# Fitting a minibinder to a GreA/GreB C-terminal domain

A lysine stands on a helix of this target, with leucines and a histidine farther along the same helix and a patch of acidic residues nearby. The target is a GreA/GreB transcription elongation factor C-terminal domain-containing protein from Bdellovibrionota, and the binder was a helical miniprotein of 67 residues. All structures and binding effects here were computed, and none is an experimental finding.

Target sequence: MDDHIILVTKKDLLRISHVLSFQGSDEFESLELELDRAKVLENDCVPADLVTMNSKFQFLNLQDDKEMTISLVYPSDSNFAEGKISVLAPLGSALLGLRVGQSINWMFPDGQTKTLKITRMLYQPEESEDWHL

Starting binder: SIREKVLEKFKEGEEIAKKKSAKIYRIYKKLYDVYMKKYKKANDEELEELLREFEGDMAYLLKIANN

A model of the two together, with the target as the first chain:
């Protein structure tokens, strides 16, 4: 039913894979599977509205109409108070590689399914040419 | 030719990735799809760039494998 094929930059694929190589457990099997199925993009083919690493964007939980603004970051940059959510966290993993307007169904461990929709891209390193990030 | 050299390097990279692990090989295959799309449309200068990019990516992939 749901399209689980996300877009990911080549840079992000390699860096996320590197981070995952230190984890040594099955805890991140879902993210590994997502990356395994992902369509990989070159730097010059990145849509400006794509959720990439270090991007800042808004998403809507369609079940309760709550909107959140977050940045998707690597674990060492995680900071809940600043809205910086790790790509290894379940929420971060679910949002990686979506584009504005796309929704996914994401099942919580308790079996509840929530629909998350990307509504706005606020900052994307690739669009801003911030290649160091 | 540069075209033949690039394909030879892709084959060498595949064998290296296979020897490391199933996980590394799956990552390599995803990169390979990107490289082949570029390869098919590239002129000689772009192929030289692609080869440099490939070598850098393989070095990083091997770093991942070494963990």
């Amino acid at each position: 039913m749901d399209d689980h094929i996300i877009l990911v930059t080549k840079k992000d694929l390699l860096r996320i894979s590197h981070v995952l190589s230190f984890q040594g457990s099955d805890e991140f099997e879902s993210l590994e599977l997502e990356l395994d199925r992902a369509k990989v993009l070159e730097n010059d083919c990145v849509p400006a509205d794509l959720v990439t690493m270090n991007s800042k964007f808004q998403f809507l939980n369609l079940q309760d109409d709550k909107e959140m603004t977050i940045s998707l970051v690597y674990p060492s940059d995680s900071n809940f108070a600043e809205g910086k959510i790790s790509v290894l966290a379940p929420l971060g993993s679910a949002l990686l590689g979506l584009r504005v307007g796309q929704s996914i169904n994401w099942m919580f461990p308790d079996g509840q399914t929530k629909t998350l929709k990307i509504t706005r891209m606020l900052y994307q390193p690739e669009e801003s040419e911030d290649w160091h990030l | 030719s540069i075209r033949e050299k690039v394909l030879e390097k892709f084959k060498e990279g595949e064998e290296i990735a296979k020897k490391k692990s199933a996980k590394i090989y799956r990552i390599y295959k995803k990169l390979y799809d990107v490289y082949m799309k570029k390869y098919k449309k590239a002129n000689d200068e772009e192929l030289e760039e692609l080869l440099r990019e490939f070598e850098g990516d393989m070095a990083y992939l091997l770093k991942i494998a070494n963990n």

That lysine is the target's Lys10. At the start, it met Leu31 from the binder's second helix and Glu53 and Asp57 from its third. The second helix also faced the target's Glu32, Asp36 and Glu42, while the third ran along the target's Leu14 and His18. Each variant was made from the best design so far and compared with it.

## K38R

K38R left the binder a stronger one in the prediction, and it was carried forward. Lys38, on the second helix, had rested against the target's Glu42 and formed a salt bridge with it. Arginine did both too, and the binder's Tyr35 gained contact and a hydrogen bond with the target's Lys10. Arginine's broad, charged tip may suit the carboxylate better, though the gain could also have come through Tyr35.

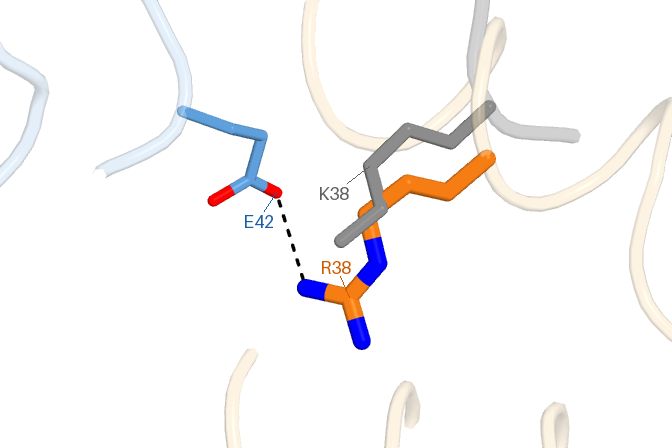
K38R beside the target's Glu42, with the old side chain in gray, the new one in orange and target residues in blue. Dashes in these pictures mark polar contacts in a single prediction; the discussion ignores those that don't recur across predictions.

## K30R

K30R was likely detrimental to binding. Lys30, on the second helix, had lain against the target's Leu13, Asp36 and Val40 and hydrogen-bonded to the backbone of Asp36 and Ala38. Arginine gave up Val40 and those backbone bonds, forming salt bridges with the target's Glu32 and Asp36 and hydrogen bonds to Ser17 and the Glu32 backbone. The binder's Lys23 also lost its bridge to Glu32. The new pairings apparently could not replace lysine's close fit.

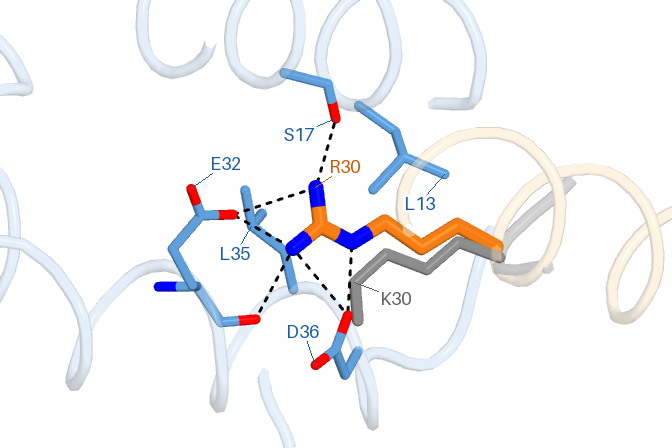
K30R with the target's Leu13, Ser17, Glu32, Leu35 and Asp36, the old binder laid onto the new pose.

## K63W and I64N

Together, K63W and I64N probably left the binder holding the target far less tightly. Near the end of the third helix, Lys63 had touched the target's His18, and Ile64 had nestled against Leu14, Ser17 and His18. The variant had no reliable placement, so either the added bulk or the lost hydrophobic surface could have been responsible.

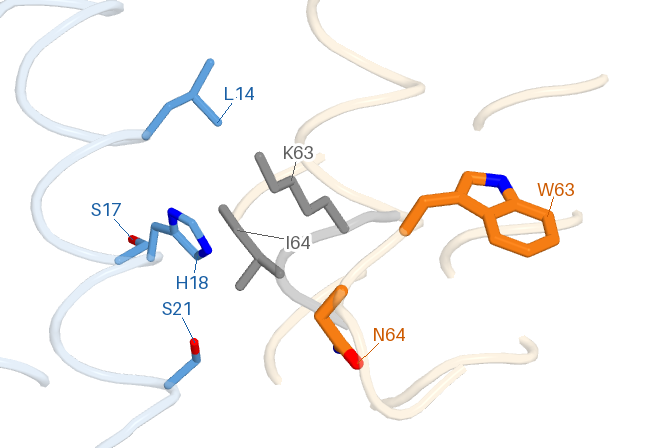
K63W and I64N laid onto the earlier pose, with the target's Leu14, Ser17, His18 and Ser21.

## K30P

K30P was expected to lower affinity sharply, and no trustworthy complex emerged. Proline cannot donate the hydrogen bonds that Lys30 made to the target's backbone. It also tends to kink a helix, which may have disturbed neighboring contacts.

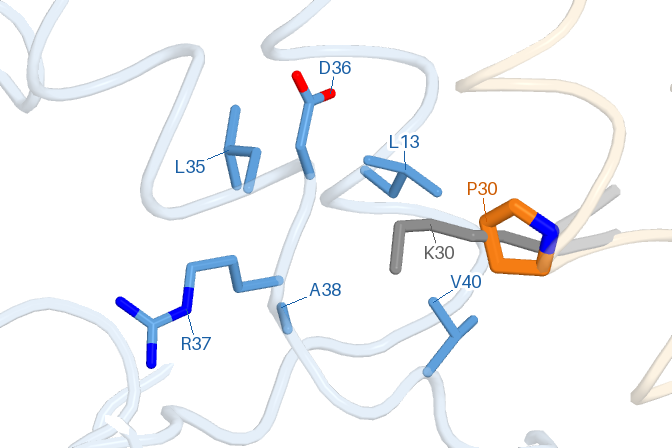
K30P with the target's Leu13, Leu35, Asp36, Arg37, Ala38 and Val40.

## R26K and D57E

R26K with D57E gave a weaker predicted binder. On the second helix, Lys26 kept arginine's salt bridge to the target's Asp36 but fitted less closely against it. Glu57 kept aspartate's bridge to the target's Lys10 and its contact with Leu14, and now also lay against Lys10.

Elsewhere, the binder's Val34 reached Lys10, while its Arg38 and Asn67 loosened against the target's Glu42 and Ser21, respectively. The cost could not be assigned to either change.

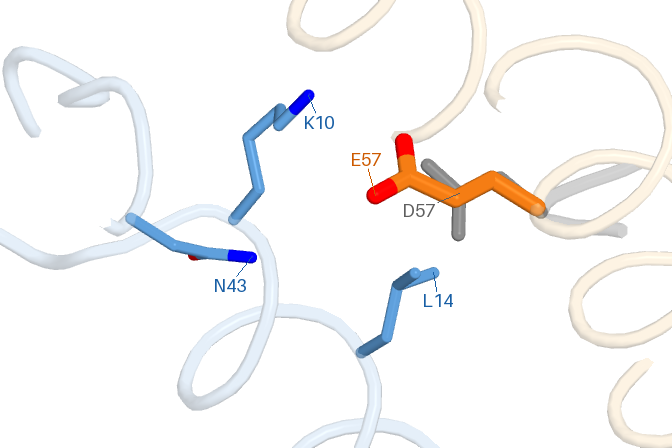
D57E with the target's Lys10, Leu14 and Asn43.

## E45K

E45K was likely neutral for binding and was not kept. Neither glutamate nor lysine at this third-helix position made steady contact with the target, which probably explains why reversing the charge mattered so little.

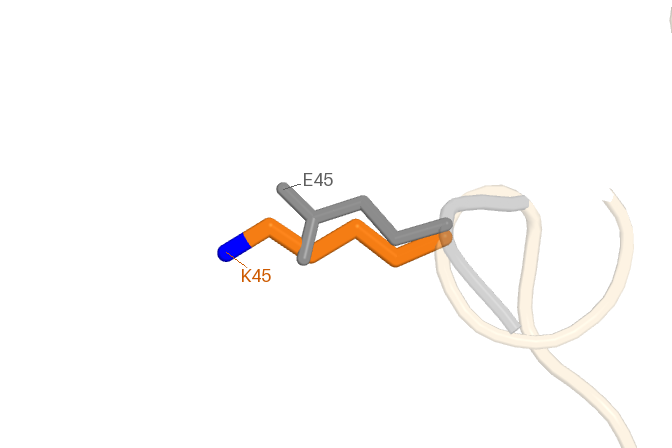
E45K, with no target residue close enough to be drawn.

## R38Q and D57F

R38Q and D57F probably loosened binding greatly, and the binder could not be placed with confidence. The pair removed the charges that had bridged Arg38 to the target's Glu42 and Asp57 to its Lys10. It also put a bulky ring beside that lysine. Any of these effects might have contributed.

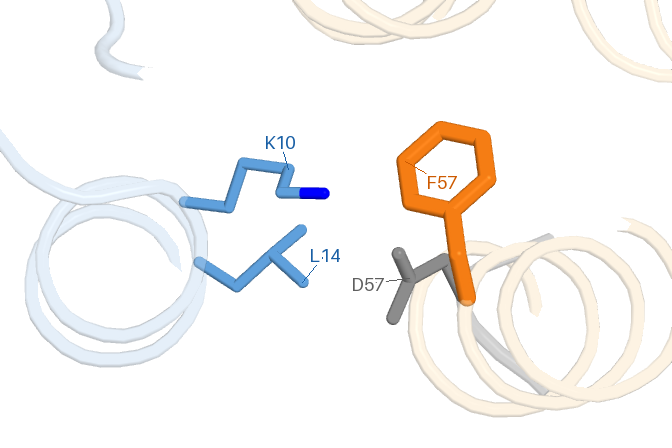
D57F with the target's Lys10 and Leu14.

## I64N

I64N on its own was expected to cut affinity steeply. Asparagine touched and hydrogen-bonded to the target's His18 but lost isoleucine's contacts with Leu14 and Ser17. The binder's Tyr60 and Asn67 lost their hydrogen bonds to His18 and Ser21, respectively, and its Lys63 left His18. Isoleucine's hydrophobic shape seemed to seat this whole end of the helix. This change alone could account for the earlier result with K63W.

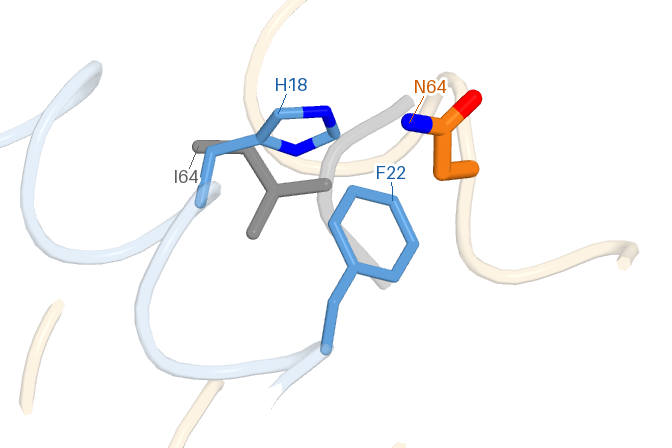
I64N with the target's His18 and Phe22, the old binder laid onto the new pose.

## Y35H and I64V

Y35H with I64V left the binder weaker in the prediction. His35, on the second helix, only grazed the target's Lys10, to which tyrosine had hydrogen-bonded. Val64, a carbon shorter than isoleucine, kept the target's Ser17 and His18 but no longer reached Leu14. The binder's Tyr60 also lost its hydrogen bond to His18. Both changes shed contacts, so both were suspects.

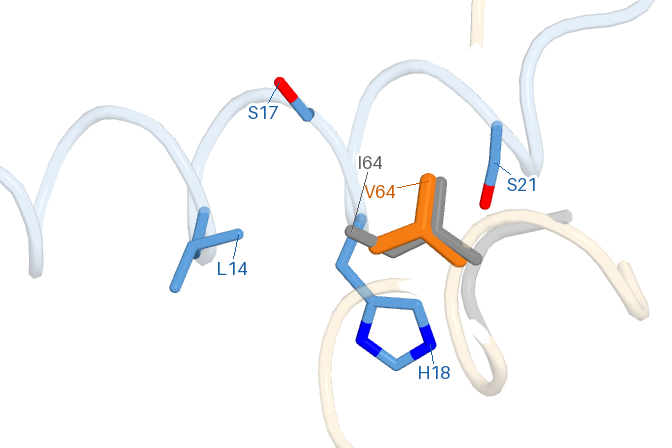
I64V with the target's Leu14, Ser17, His18 and Ser21.

## L31Q and I64M

L31Q with I64M was likely very detrimental to binding, and its position on the target was uncertain. The binder's Leu31 had lain against the target's Lys10 and Leu14, and Ile64 had also met Leu14. A polar glutamine and a flexible, unbranched methionine may have covered that hydrophobic patch poorly, though their effects could not be separated.

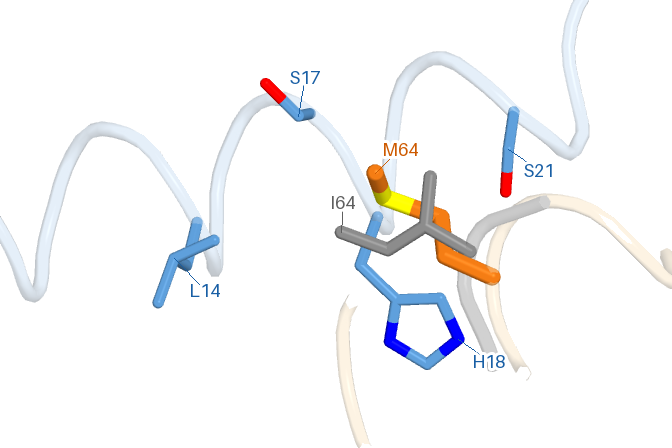
I64M laid onto the earlier pose, with the target's Leu14, Ser17, His18 and Ser21.

## K23A and K30L

K23A and K30L probably left the binder gripping much less tightly, with no dependable binding arrangement. Ala23, on the second helix, could not form lysine's salt bridge to the target's Glu32. Leu30 lacked the amino group that had bonded to the target's backbone. The result fitted a need for lysine at 30, without isolating it.

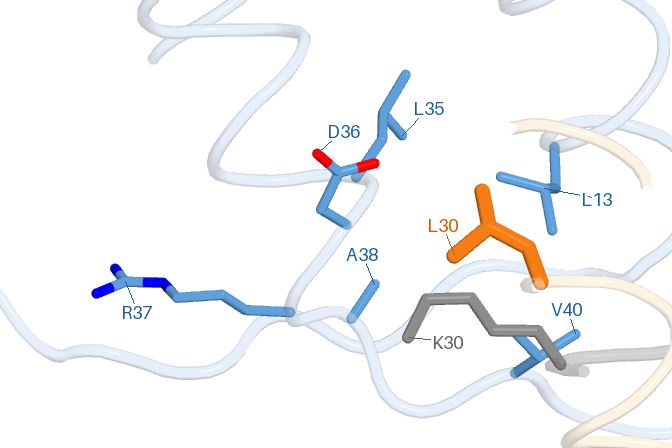
K30L with the target's Leu13, Leu35, Asp36, Arg37, Ala38 and Val40.

## Y35N and D57E

Y35N with D57E was expected to raise affinity, and both changes were carried forward. Asn35 kept the hydrogen bond to the target's Lys10 without tyrosine's ring pressing against it. The longer Glu57 now lay along Lys10, keeping the salt bridge and the contact with the target's Leu14. The binder's Val34 also reached Lys10, while its Arg38 sat less snugly on the target's Glu42.

D57E had made the same contacts alongside R26K, with the opposite outcome. Its partner change therefore seemed to matter, and a smaller residue at 35 may have left glutamate more room.

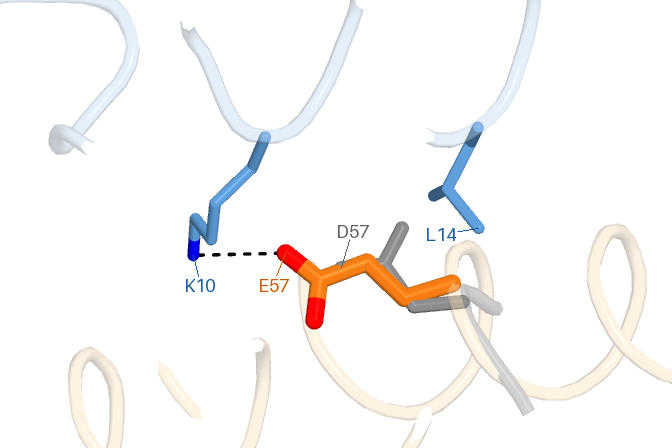
D57E with the target's Lys10 and Leu14.

## N67D

N67D made for a much weaker predicted binder. Asn67, in the loop that ends the binder, had hydrogen-bonded to the target's Ser21 and touched both Ser21 and Phe22. Aspartate kept Phe22 but traded Ser21 for a hydrogen bond to His18. The two side chains are nearly the same shape, so the new charge or the missing amide donor was the likely cause.

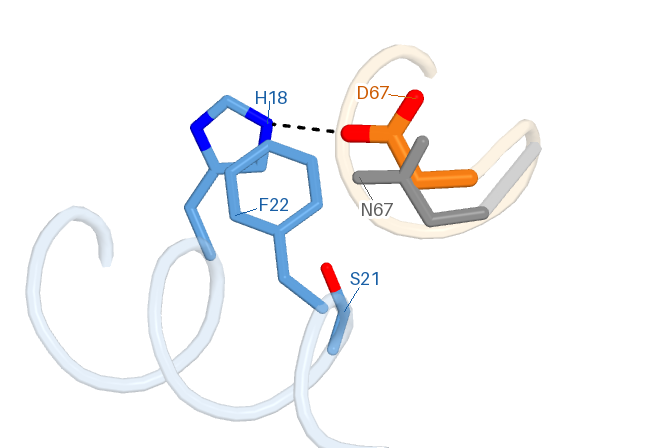
N67D with the target's His18, Ser21 and Phe22.

## R38K and K63S

R38K with K63S was likely harmful to binding. Lys38 kept the salt bridge to the target's Glu42 and shed arginine's close approach to the like-charged Lys10. Ser63 hardly reached the target's His18, which lysine had touched. The decline agreed with the earlier preference for arginine at 38, but K63S may have shared in it.

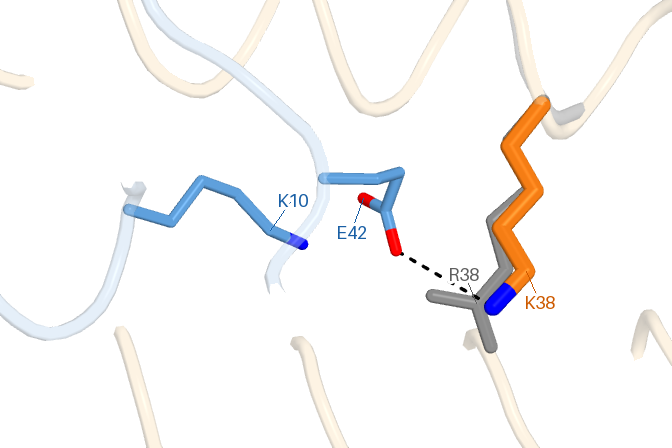
R38K with the target's Lys10 and Glu42.

## Y60Q and N66A

Y60Q and N66A probably tightened binding, and both were carried forward. Tyr60, on the third helix, had spread over the target's Leu14, Arg15 and His18 and hydrogen-bonded to His18. Glutamine touched only Leu14, and the binder's Lys63 also left His18. Position 66 made no steady target contact before or after.

The contacts did not explain the gain. Alanine favors helices and might have steadied the binder's end, but neither change was tried alone.

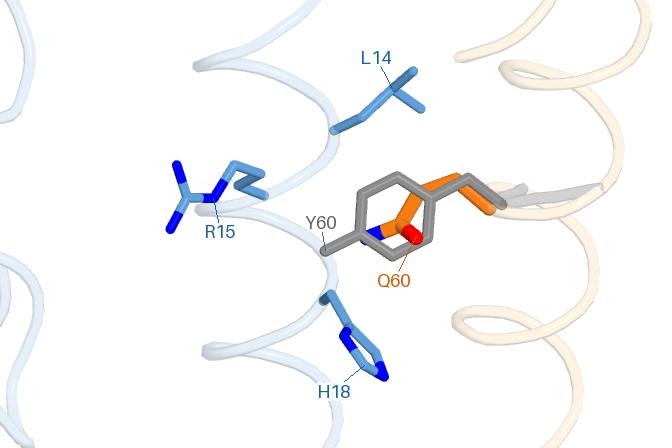
Y60Q with the target's Leu14, Arg15 and His18.

## E53N

E53N was expected to leave affinity about intact, and it was not kept. Glu53 had bridged to the target's Lys10 while sitting near the like-charged Glu42, and asparagine made no steady contact. The binder's Arg38 gained a salt bridge to the target's Asp44 and no longer crowded Lys10. These gains and losses may have roughly cancelled.

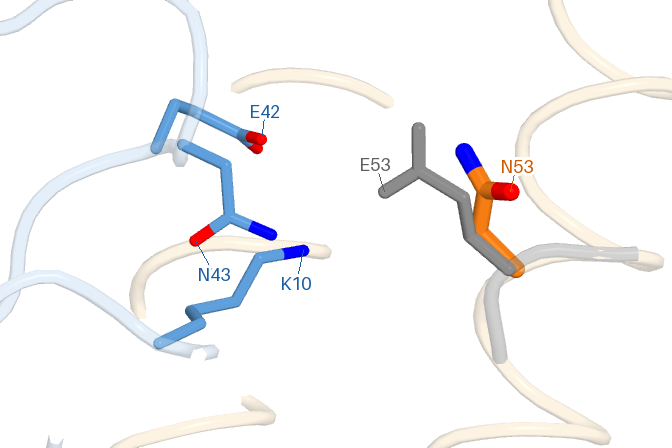
E53N with the target's Lys10, Glu42 and Asn43.

## L31W and N67V

L31W with N67V left a far weaker predicted binder that could not be reliably positioned. Tryptophan may have been too large for Leu31's place against the target's Lys10 and Leu14. Valine's side chain could not make Asn67's hydrogen bond to the target's Ser21. Either might have been enough.

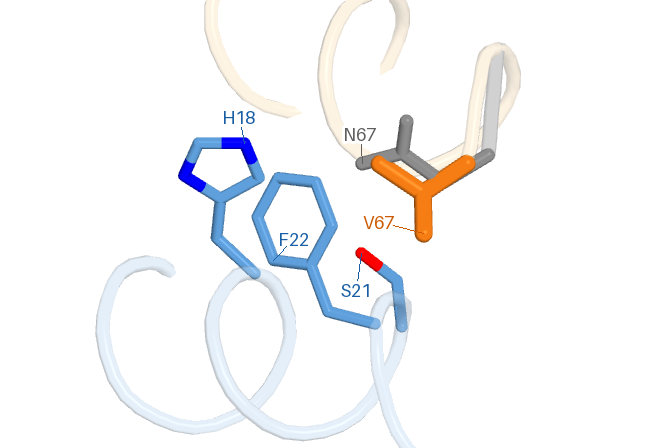
N67V laid onto the earlier pose, with the target's His18, Ser21 and Phe22.

## The final design

The best design overall carried Y35N, K38R, D57E, Y60Q and N66A. It was predicted to bind far better than the starting design, with a confidently modelled interface.

Final binder: SIREKVLEKFKEGEEIAKKKSAKIYRIYKKLYDVNMKRYKKANDEELEELLREFEGEMAQLLKIAAN

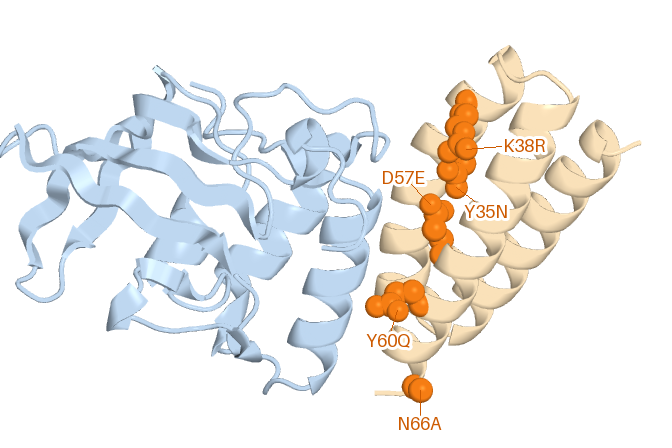
The final complex, with the target in pale blue, the binder in pale orange and the side chains that differ from the start as orange spheres.

## What this target wants from a binder

The predictions favored lysine at binder position 30, reaching the target's backbone at Asp36 and Ala38, and isoleucine at 64, covering the target's Leu14, Ser17 and His18. They also favored a neutral asparagine at 67, against the target's Ser21 and Phe22. Arginine or proline at 30, asparagine at 64 and aspartate at 67 each lowered predicted binding alone and are the clearest things to avoid.

Around the target's Lys10, the favored arrangement was the binder's hydrophobic Leu31 and Val34, a hydrogen-bonding Asn35 and an acidic Glu57. Along the target's acidic patch, it was the binder's Lys23 for Glu32, Arg26 for Asp36 and Arg38 for Glu42. Of these, only Arg38 was tested alone, and Val34 was never changed.

Position 45 tolerated a charge reversal, and 53 could give up its salt bridge. Position 60 did not need an aromatic ring, at least alongside Ala66. Throughout, the predictions rewarded well-placed side chains more reliably than extra contacts.